# Side-chain replacements in a nanobody against a Eubacteriales cytoplasmic protein

Our target is a cytoplasmic protein from Eubacteriales.

Target sequence: MKIKDLLPIGSIVRLQNGQKRLMITGVLQSKEDELDKQYDYLGILYPEGHIGGDFQYLFNHEDIDEIVFRGYEDQERQVFLNKLVGLYHQ

Starting nanobody, numbered sequentially along the chain: QVQLQESGGGLVQAGGSLRLSCAVSGITLPIDIFYWYRQAPGKQRELVAIIPKKGKTIYADSAKGRFTISRDNTKNTVYLQMDNLKPEDTAVYYCNALFKLLEYWGQGTQVTVSS

Every structure and binding outcome here comes from computer prediction, and none is measured.

## L101Y

Computationally, the binder carrying L101Y compares very unfavorably with the parent, our name for the best design so far. In CDR3, L101 makes backbone-to-backbone hydrogen bonds with target Q19 and K20, while its side chain nestles against target K20, L22 and Y57. The mutant cannot be placed reliably, so we can only infer that tyrosine is too bulky for this spot. We keep leucine.

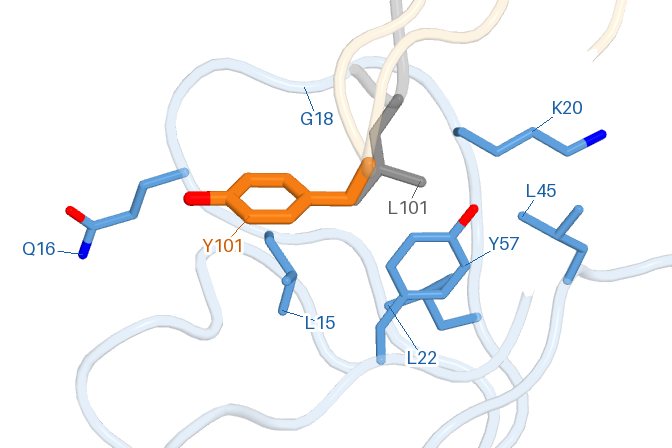
L101Y near target K20, L22 and Y57, with the old side chain gray, the new one orange and target residues blue. In every panel, a dashed line is a polar contact in that particular model; the text counts only contacts that most of the models share.

## Y35F/P52R

Y35F/P52R versus the parent: much weaker predicted binding. In the parent, Y35 of CDR1 hydrogen-bonds to target E48, and P52 of CDR2 rests against target F55. The mutant has no dependable binding geometry. Losing the tyrosine hydroxyl could be responsible, as could putting a long, charged arginine beside an aromatic ring, and we cannot separate the two.

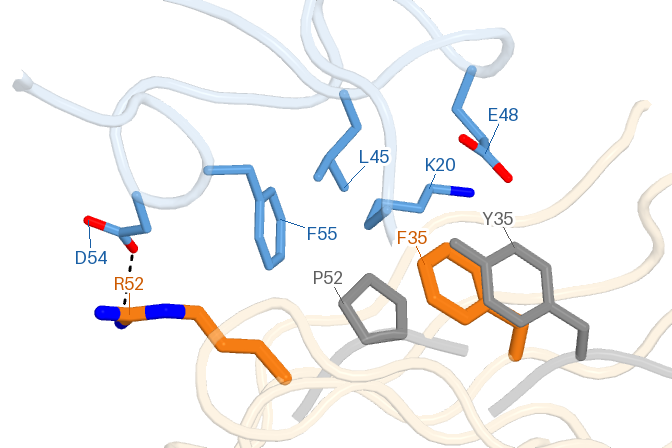
Y35F/P52R with target K20, E48, D54 and F55.

## K53E/L98Q

As for K53E/L98Q, the binder is predicted to end up binding worse. Position 53 in CDR2 only grazes target F55, before and after. The visible change is in CDR3: L98 lies against target K20 and L45, whereas glutamine merely brushes them. Lost hydrophobic contact is a plausible cause, though the charge reversal at 53 may contribute.

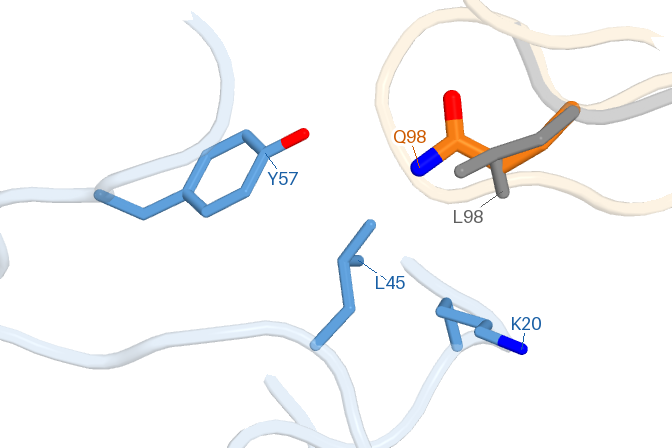
L98Q beside target K20, L45 and Y57.

## E103F

Computationally, the binder carrying E103F compares favorably with the parent. This CDR3 position keeps its backbone hydrogen bond to target Q19 and its contact with target K20, and the ring now lies against Q19 too. Elsewhere, binder K53 gains contact with target D54.

You might expect glutamate to suit a neighboring lysine, but the parent shows no salt bridge there. Lysine and glutamine also have hydrocarbon stems, which a ring probably covers better. E103F goes into the parent.

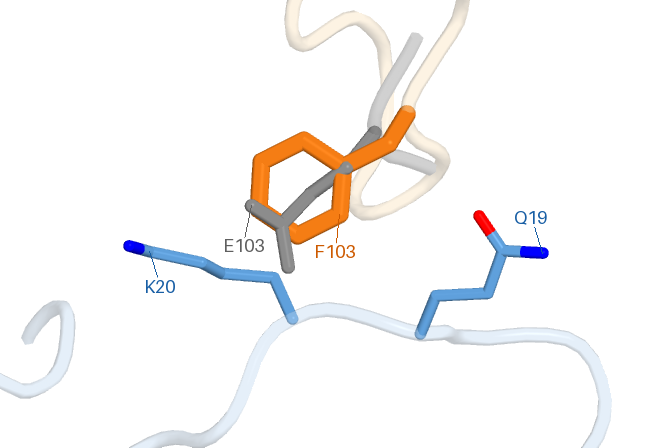
E103F beside target Q19 and K20.

## P52A

P52A versus the parent: about equivalent in the prediction. In this parent, proline touches target I51 and F55. Alanine keeps only F55, and binder K53 loses its contact with target D54. A small side chain apparently suffices here, but with no clear gain, proline stays.

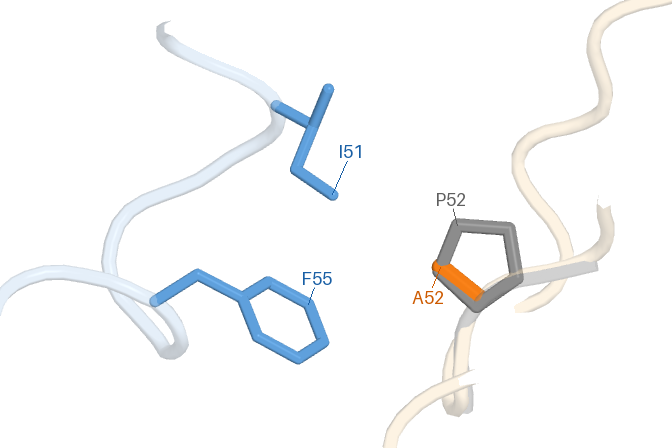
P52A with target I51 and F55.

## I33F

With I33F, the modelled binder ends up binding far worse. I33 in CDR1 leans on target F55. Phenylalanine reaches further, adding target L45, E48 and I51, while binder P52 loses its hold on F55. The wider contact does not explain so large a drop. Perhaps the ring crowds its neighbors, since touching more of the target need not mean fitting it better.

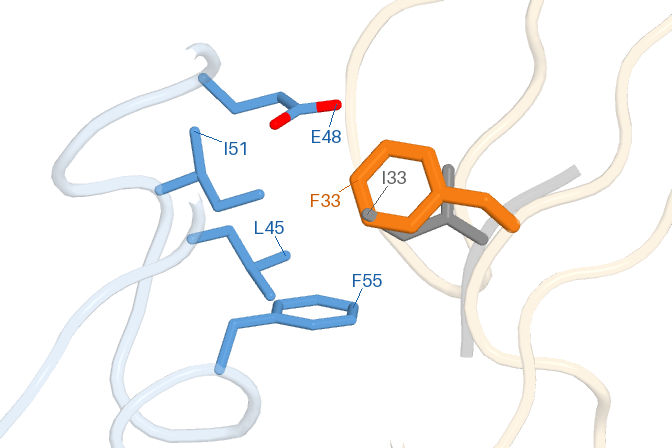
I33F among target L45, E48, I51 and F55.

## L101V/F103R

Computationally, the L101V/F103R mutant compares very unfavorably with the parent, and its position on the target is uncertain. Valine may be too short to reach target L22 and Y57 as leucine does. Arginine, meanwhile, would bring a positive charge beside target K20, where the ring lies in the parent. Either replacement could account for the loss.

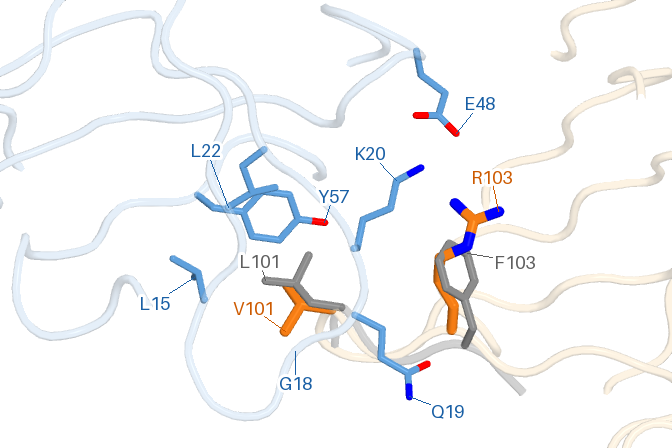
L101V/F103R near target Q19, K20, L22 and Y57.

## I33D/L98K

I33D/L98K versus the parent: far weaker, by prediction. I33 normally meets target F55, and L98 meets target K20 and L45. Both nonpolar side chains become charged, and no trustworthy complex emerges. Burying a charge means stripping away its water, which is a likely cost at either position.

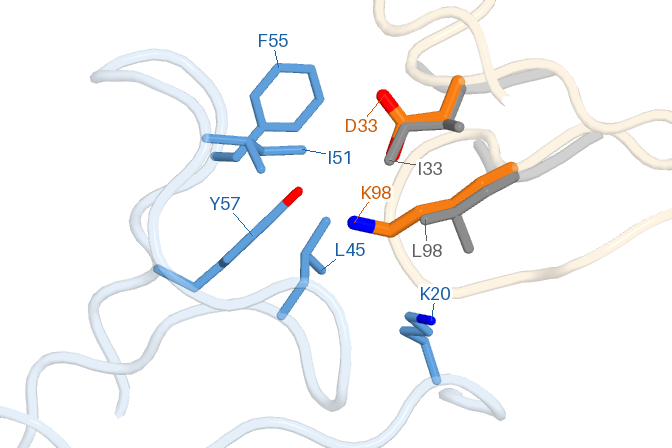
I33D/L98K laid onto the parent's pose, with target K20, L45, I51 and F55.

## L102S

As for L102S, we expect the binder to end up binding worse. L102 in CDR3 covers target G18 and Q19, while serine only skims target N17 and Q19. Glycine leaves the backbone of this target loop exposed, and leucine seems to supply the nonpolar bulk to lie across it.

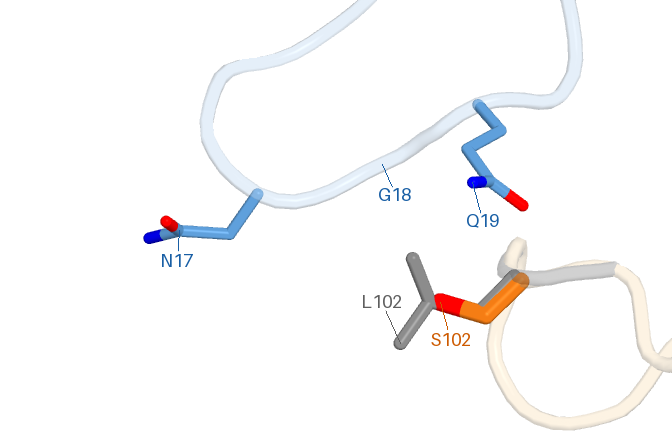
L102S beside target N17, G18 and Q19.

## K54R/F103G

Computationally, the binder carrying K54R/F103G compares very poorly with the parent. In CDR2, arginine preserves the salt bridge that binder K54 makes with target D54. Glycine at 103 preserves the backbone hydrogen bond but gives up the ring's contacts with target Q19 and K20. Elsewhere, binder I33 gains target I51, and binder K53 loses target D54. The missing ring and a floppier backbone are the natural suspects, although this pair does not clear K54R.

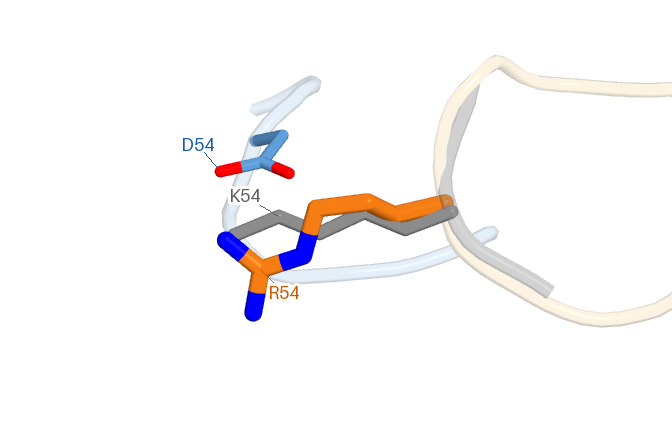
K54R beside target D54.

## I50W

I50W versus the parent: stronger predicted binding. I50 in CDR2 makes no consistent contact with the target, whereas tryptophan reaches target E48 and I51. The large indole probably fills space that isoleucine leaves empty. We carry I50W forward, so the parent is now I50W/E103F.

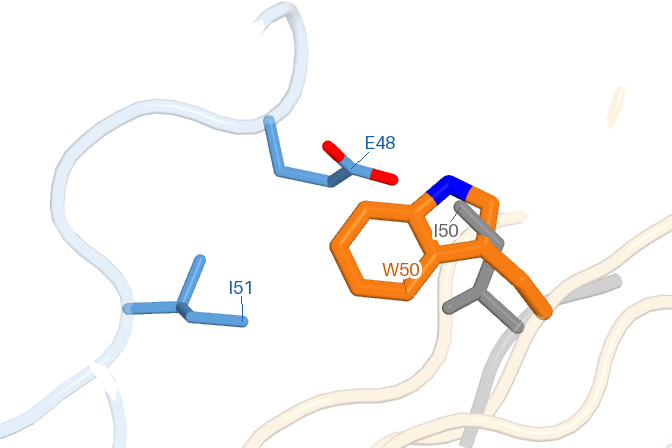
I50W with target E48 and I51.

## L98F

With L98F, the binder ends up far worse in predicted binding. Phenylalanine still meets target K20 and L45, so the local contacts tell us little. Further away, binder D32 gains target F55, but binder I33 loses target E48 and binder L101 loses target L22. One reading is that the rigid ring disturbs the seating of its neighbors. Being hydrophobic is apparently not enough at 98.

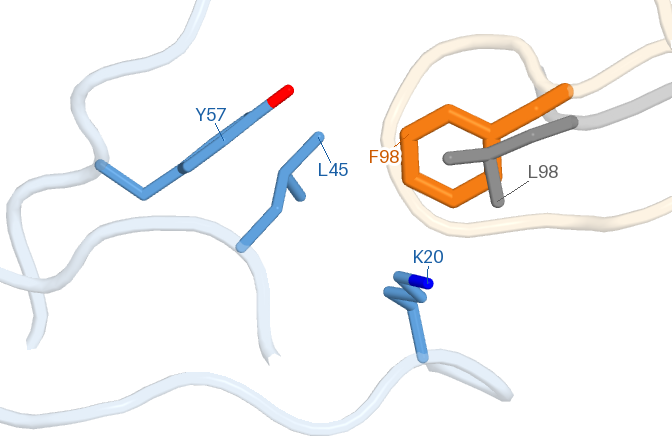
L98F beside target K20, L45 and Y57.

## K53I/L102N

Computationally, the K53I/L102N mutant compares unfavorably with the parent. K53 touches target D54 and F55 in this parent, and isoleucine retains only F55. Asparagine at 102 trades leucine's cover of target G18 and Q19 for hydrogen bonds to the backbone of target N17 and Q19. Binder I33 also loses target E48, and the ring of binder F103 comes off target Q19. The new hydrogen bonds, which must compete with water, seem not to repay the combined losses.

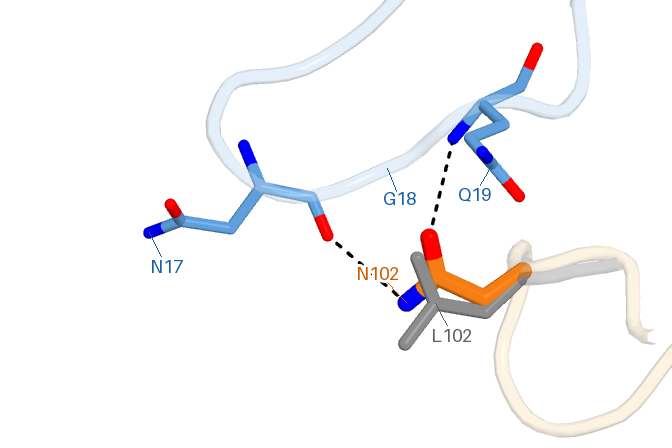
L102N with target N17, G18 and Q19.

## K53V

K53V versus the parent: weaker in the calculation. Like isoleucine, valine keeps target F55 and loses target D54, and binder I33 again parts from target E48. This time the replacement is alone, so a change at 53 is enough to do harm. Lysine's length and positive charge probably suit the acidic neighbor, even without a salt bridge.

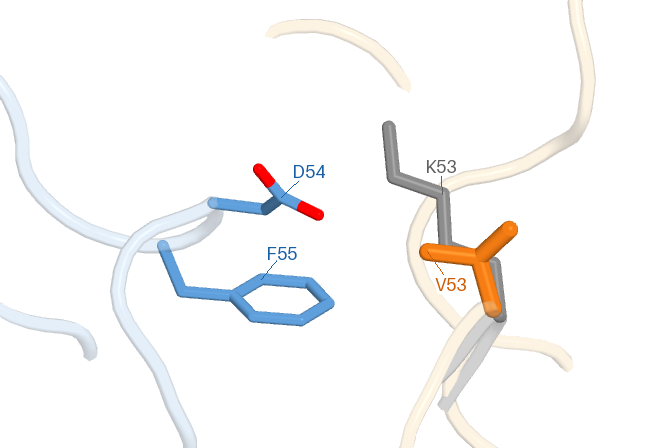
K53V beside target D54 and F55.

## L101N

As for L101N, the binder is predicted to end up binding much worse. The backbone hydrogen bonds with target Q19 and K20 survive, as does contact with K20. But asparagine lets go of target L22 and Y57, and binder I33 loses target F55. Asparagine is close to leucine in size and branching, which suggests that this patch needs a nonpolar side chain as well as backbone pairing.

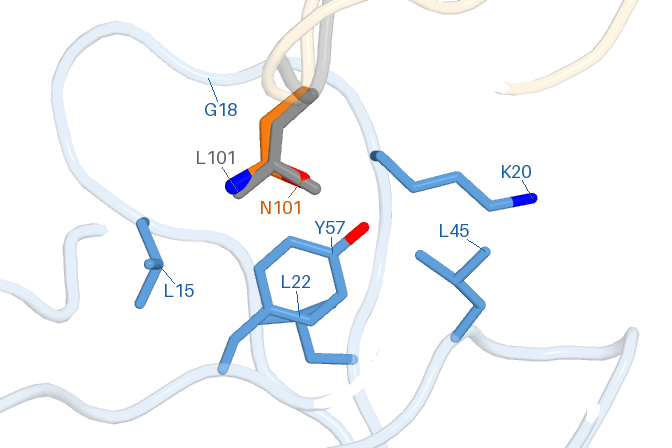
L101N near target K20, L22 and Y57.

## P52Y/K53H

Computationally, the binder carrying P52Y/K53H compares unfavorably with the parent. Histidine keeps contact with target D54 and F55 and adds a hydrogen bond to D54. Tyrosine meets target I51 in place of proline's partner, F55, which binder D32 now touches. Meanwhile, binder W50 loses target E48 and I51, and binder I33 loses E48. Tyrosine may be displacing the tryptophan, though we have not tested either replacement alone.

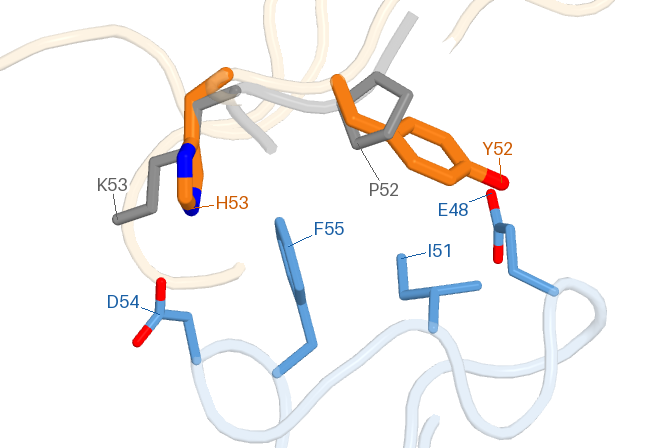
P52Y/K53H with target E48, I51, D54 and F55.

## F103S

F103S versus the parent: weaker computed binding. Serine keeps the backbone hydrogen bond to target Q19 but no longer lies against Q19 and K20. Contacts shift elsewhere too: target E48 gains binder Y35 and loses binder I33, and binder K53 leaves target D54 and F55. This single replacement supports the idea that the ring at 103 contributes in its own right.

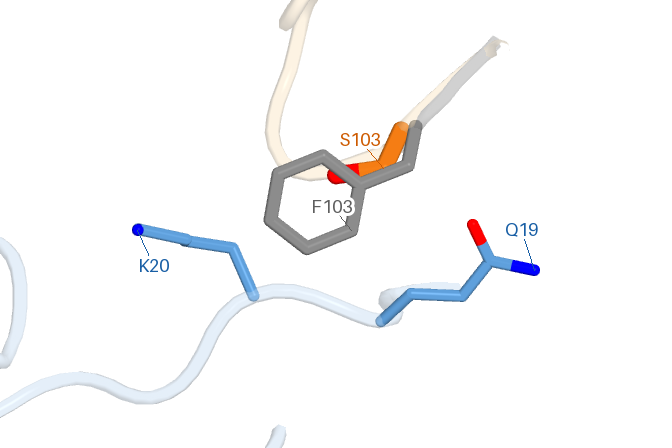
F103S beside target Q19 and K20.

## L98D

With L98D, the modelled binder ends up binding far worse. Aspartate loses target L45 and scarcely reaches target K20, with no salt bridge to show for its charge. Binder I33 also loses target E48. Together with the other mutants at 98, this suggests a site that needs both the shape and the oily surface of leucine.

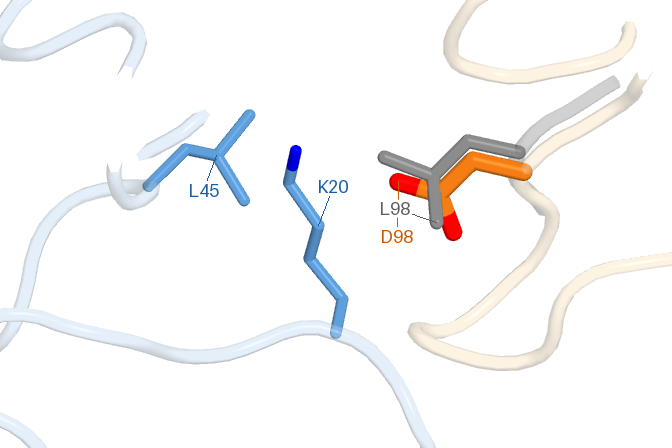
L98D with target K20 and L45.

## P52A/I58F

Computationally, the binder carrying P52A/I58F compares favorably with the parent. Alanine keeps proline's contact with target F55, and position 58 in CDR2 has no lasting target contact as either residue. The gains are elsewhere: binder D32 meets target F55, and binder I33 and K56 meet target I51.

The replaced residues' own contacts do not explain the improvement, and the loops may simply settle differently. P52A alone is neutral in the earlier parent, but that parent lacks W50, so we cannot assign the credit to I58F. We keep both replacements.

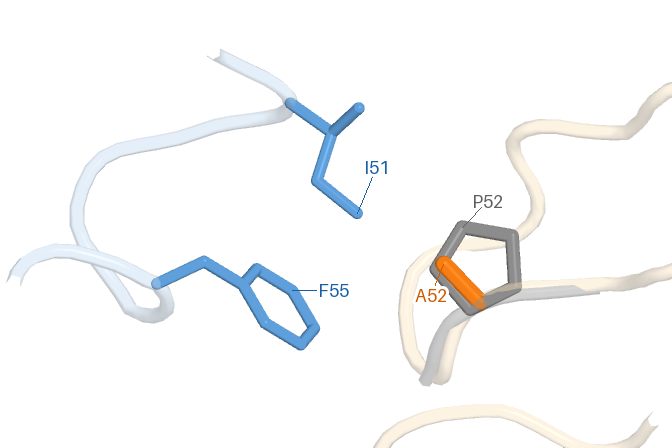
P52A beside target I51 and F55.

## I50W/P52A/I58F/E103F

This is our best design overall. It is predicted to bind far better than the starting nanobody, and its interface is modelled with confidence.

Final sequence: QVQLQESGGGLVQAGGSLRLSCAVSGITLPIDIFYWYRQAPGKQRELVAWIAKKGKTFYADSAKGRFTISRDNTKNTVYLQMDNLKPEDTAVYYCNALFKLLFYWGQGTQVTVSS

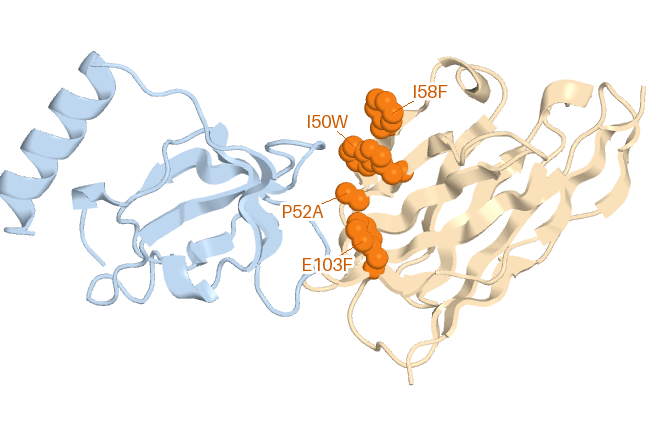
The whole final complex, with the target pale blue, the binder pale orange and the I50W/P52A/I58F/E103F side chains as orange spheres.

So what does this target want? In CDR3, the predictions favor backbone hydrogen bonds to target Q19 and K20, surrounded by well-fitted nonpolar side chains. That means leucine at 98 against target K20 and L45, leucine at 101 against target K20, L22 and Y57, leucine at 102 over target G18 and Q19, and phenylalanine at 103 along target Q19 and K20.

In CDR1, they favor isoleucine at 33 among target E48, I51 and F55, with binder Y35 retained to hydrogen-bond to target K20 and E48. In CDR2, they favor tryptophan at 50 reaching target E48, a small residue at 52 against target F55, and lysines at 53 and 54 beside target D54, the latter forming a salt bridge. Phenylalanine at 58 is favored together with alanine at 52, for reasons that remain unclear.

The predictions argue against larger aromatics at 33, 98 and 101, polar or charged residues in place of the CDR3 leucines, and short side chains at 53 or 103. Extra bulk appears to help where there is room for it, while positions that already fit closely are best left with the shape they have.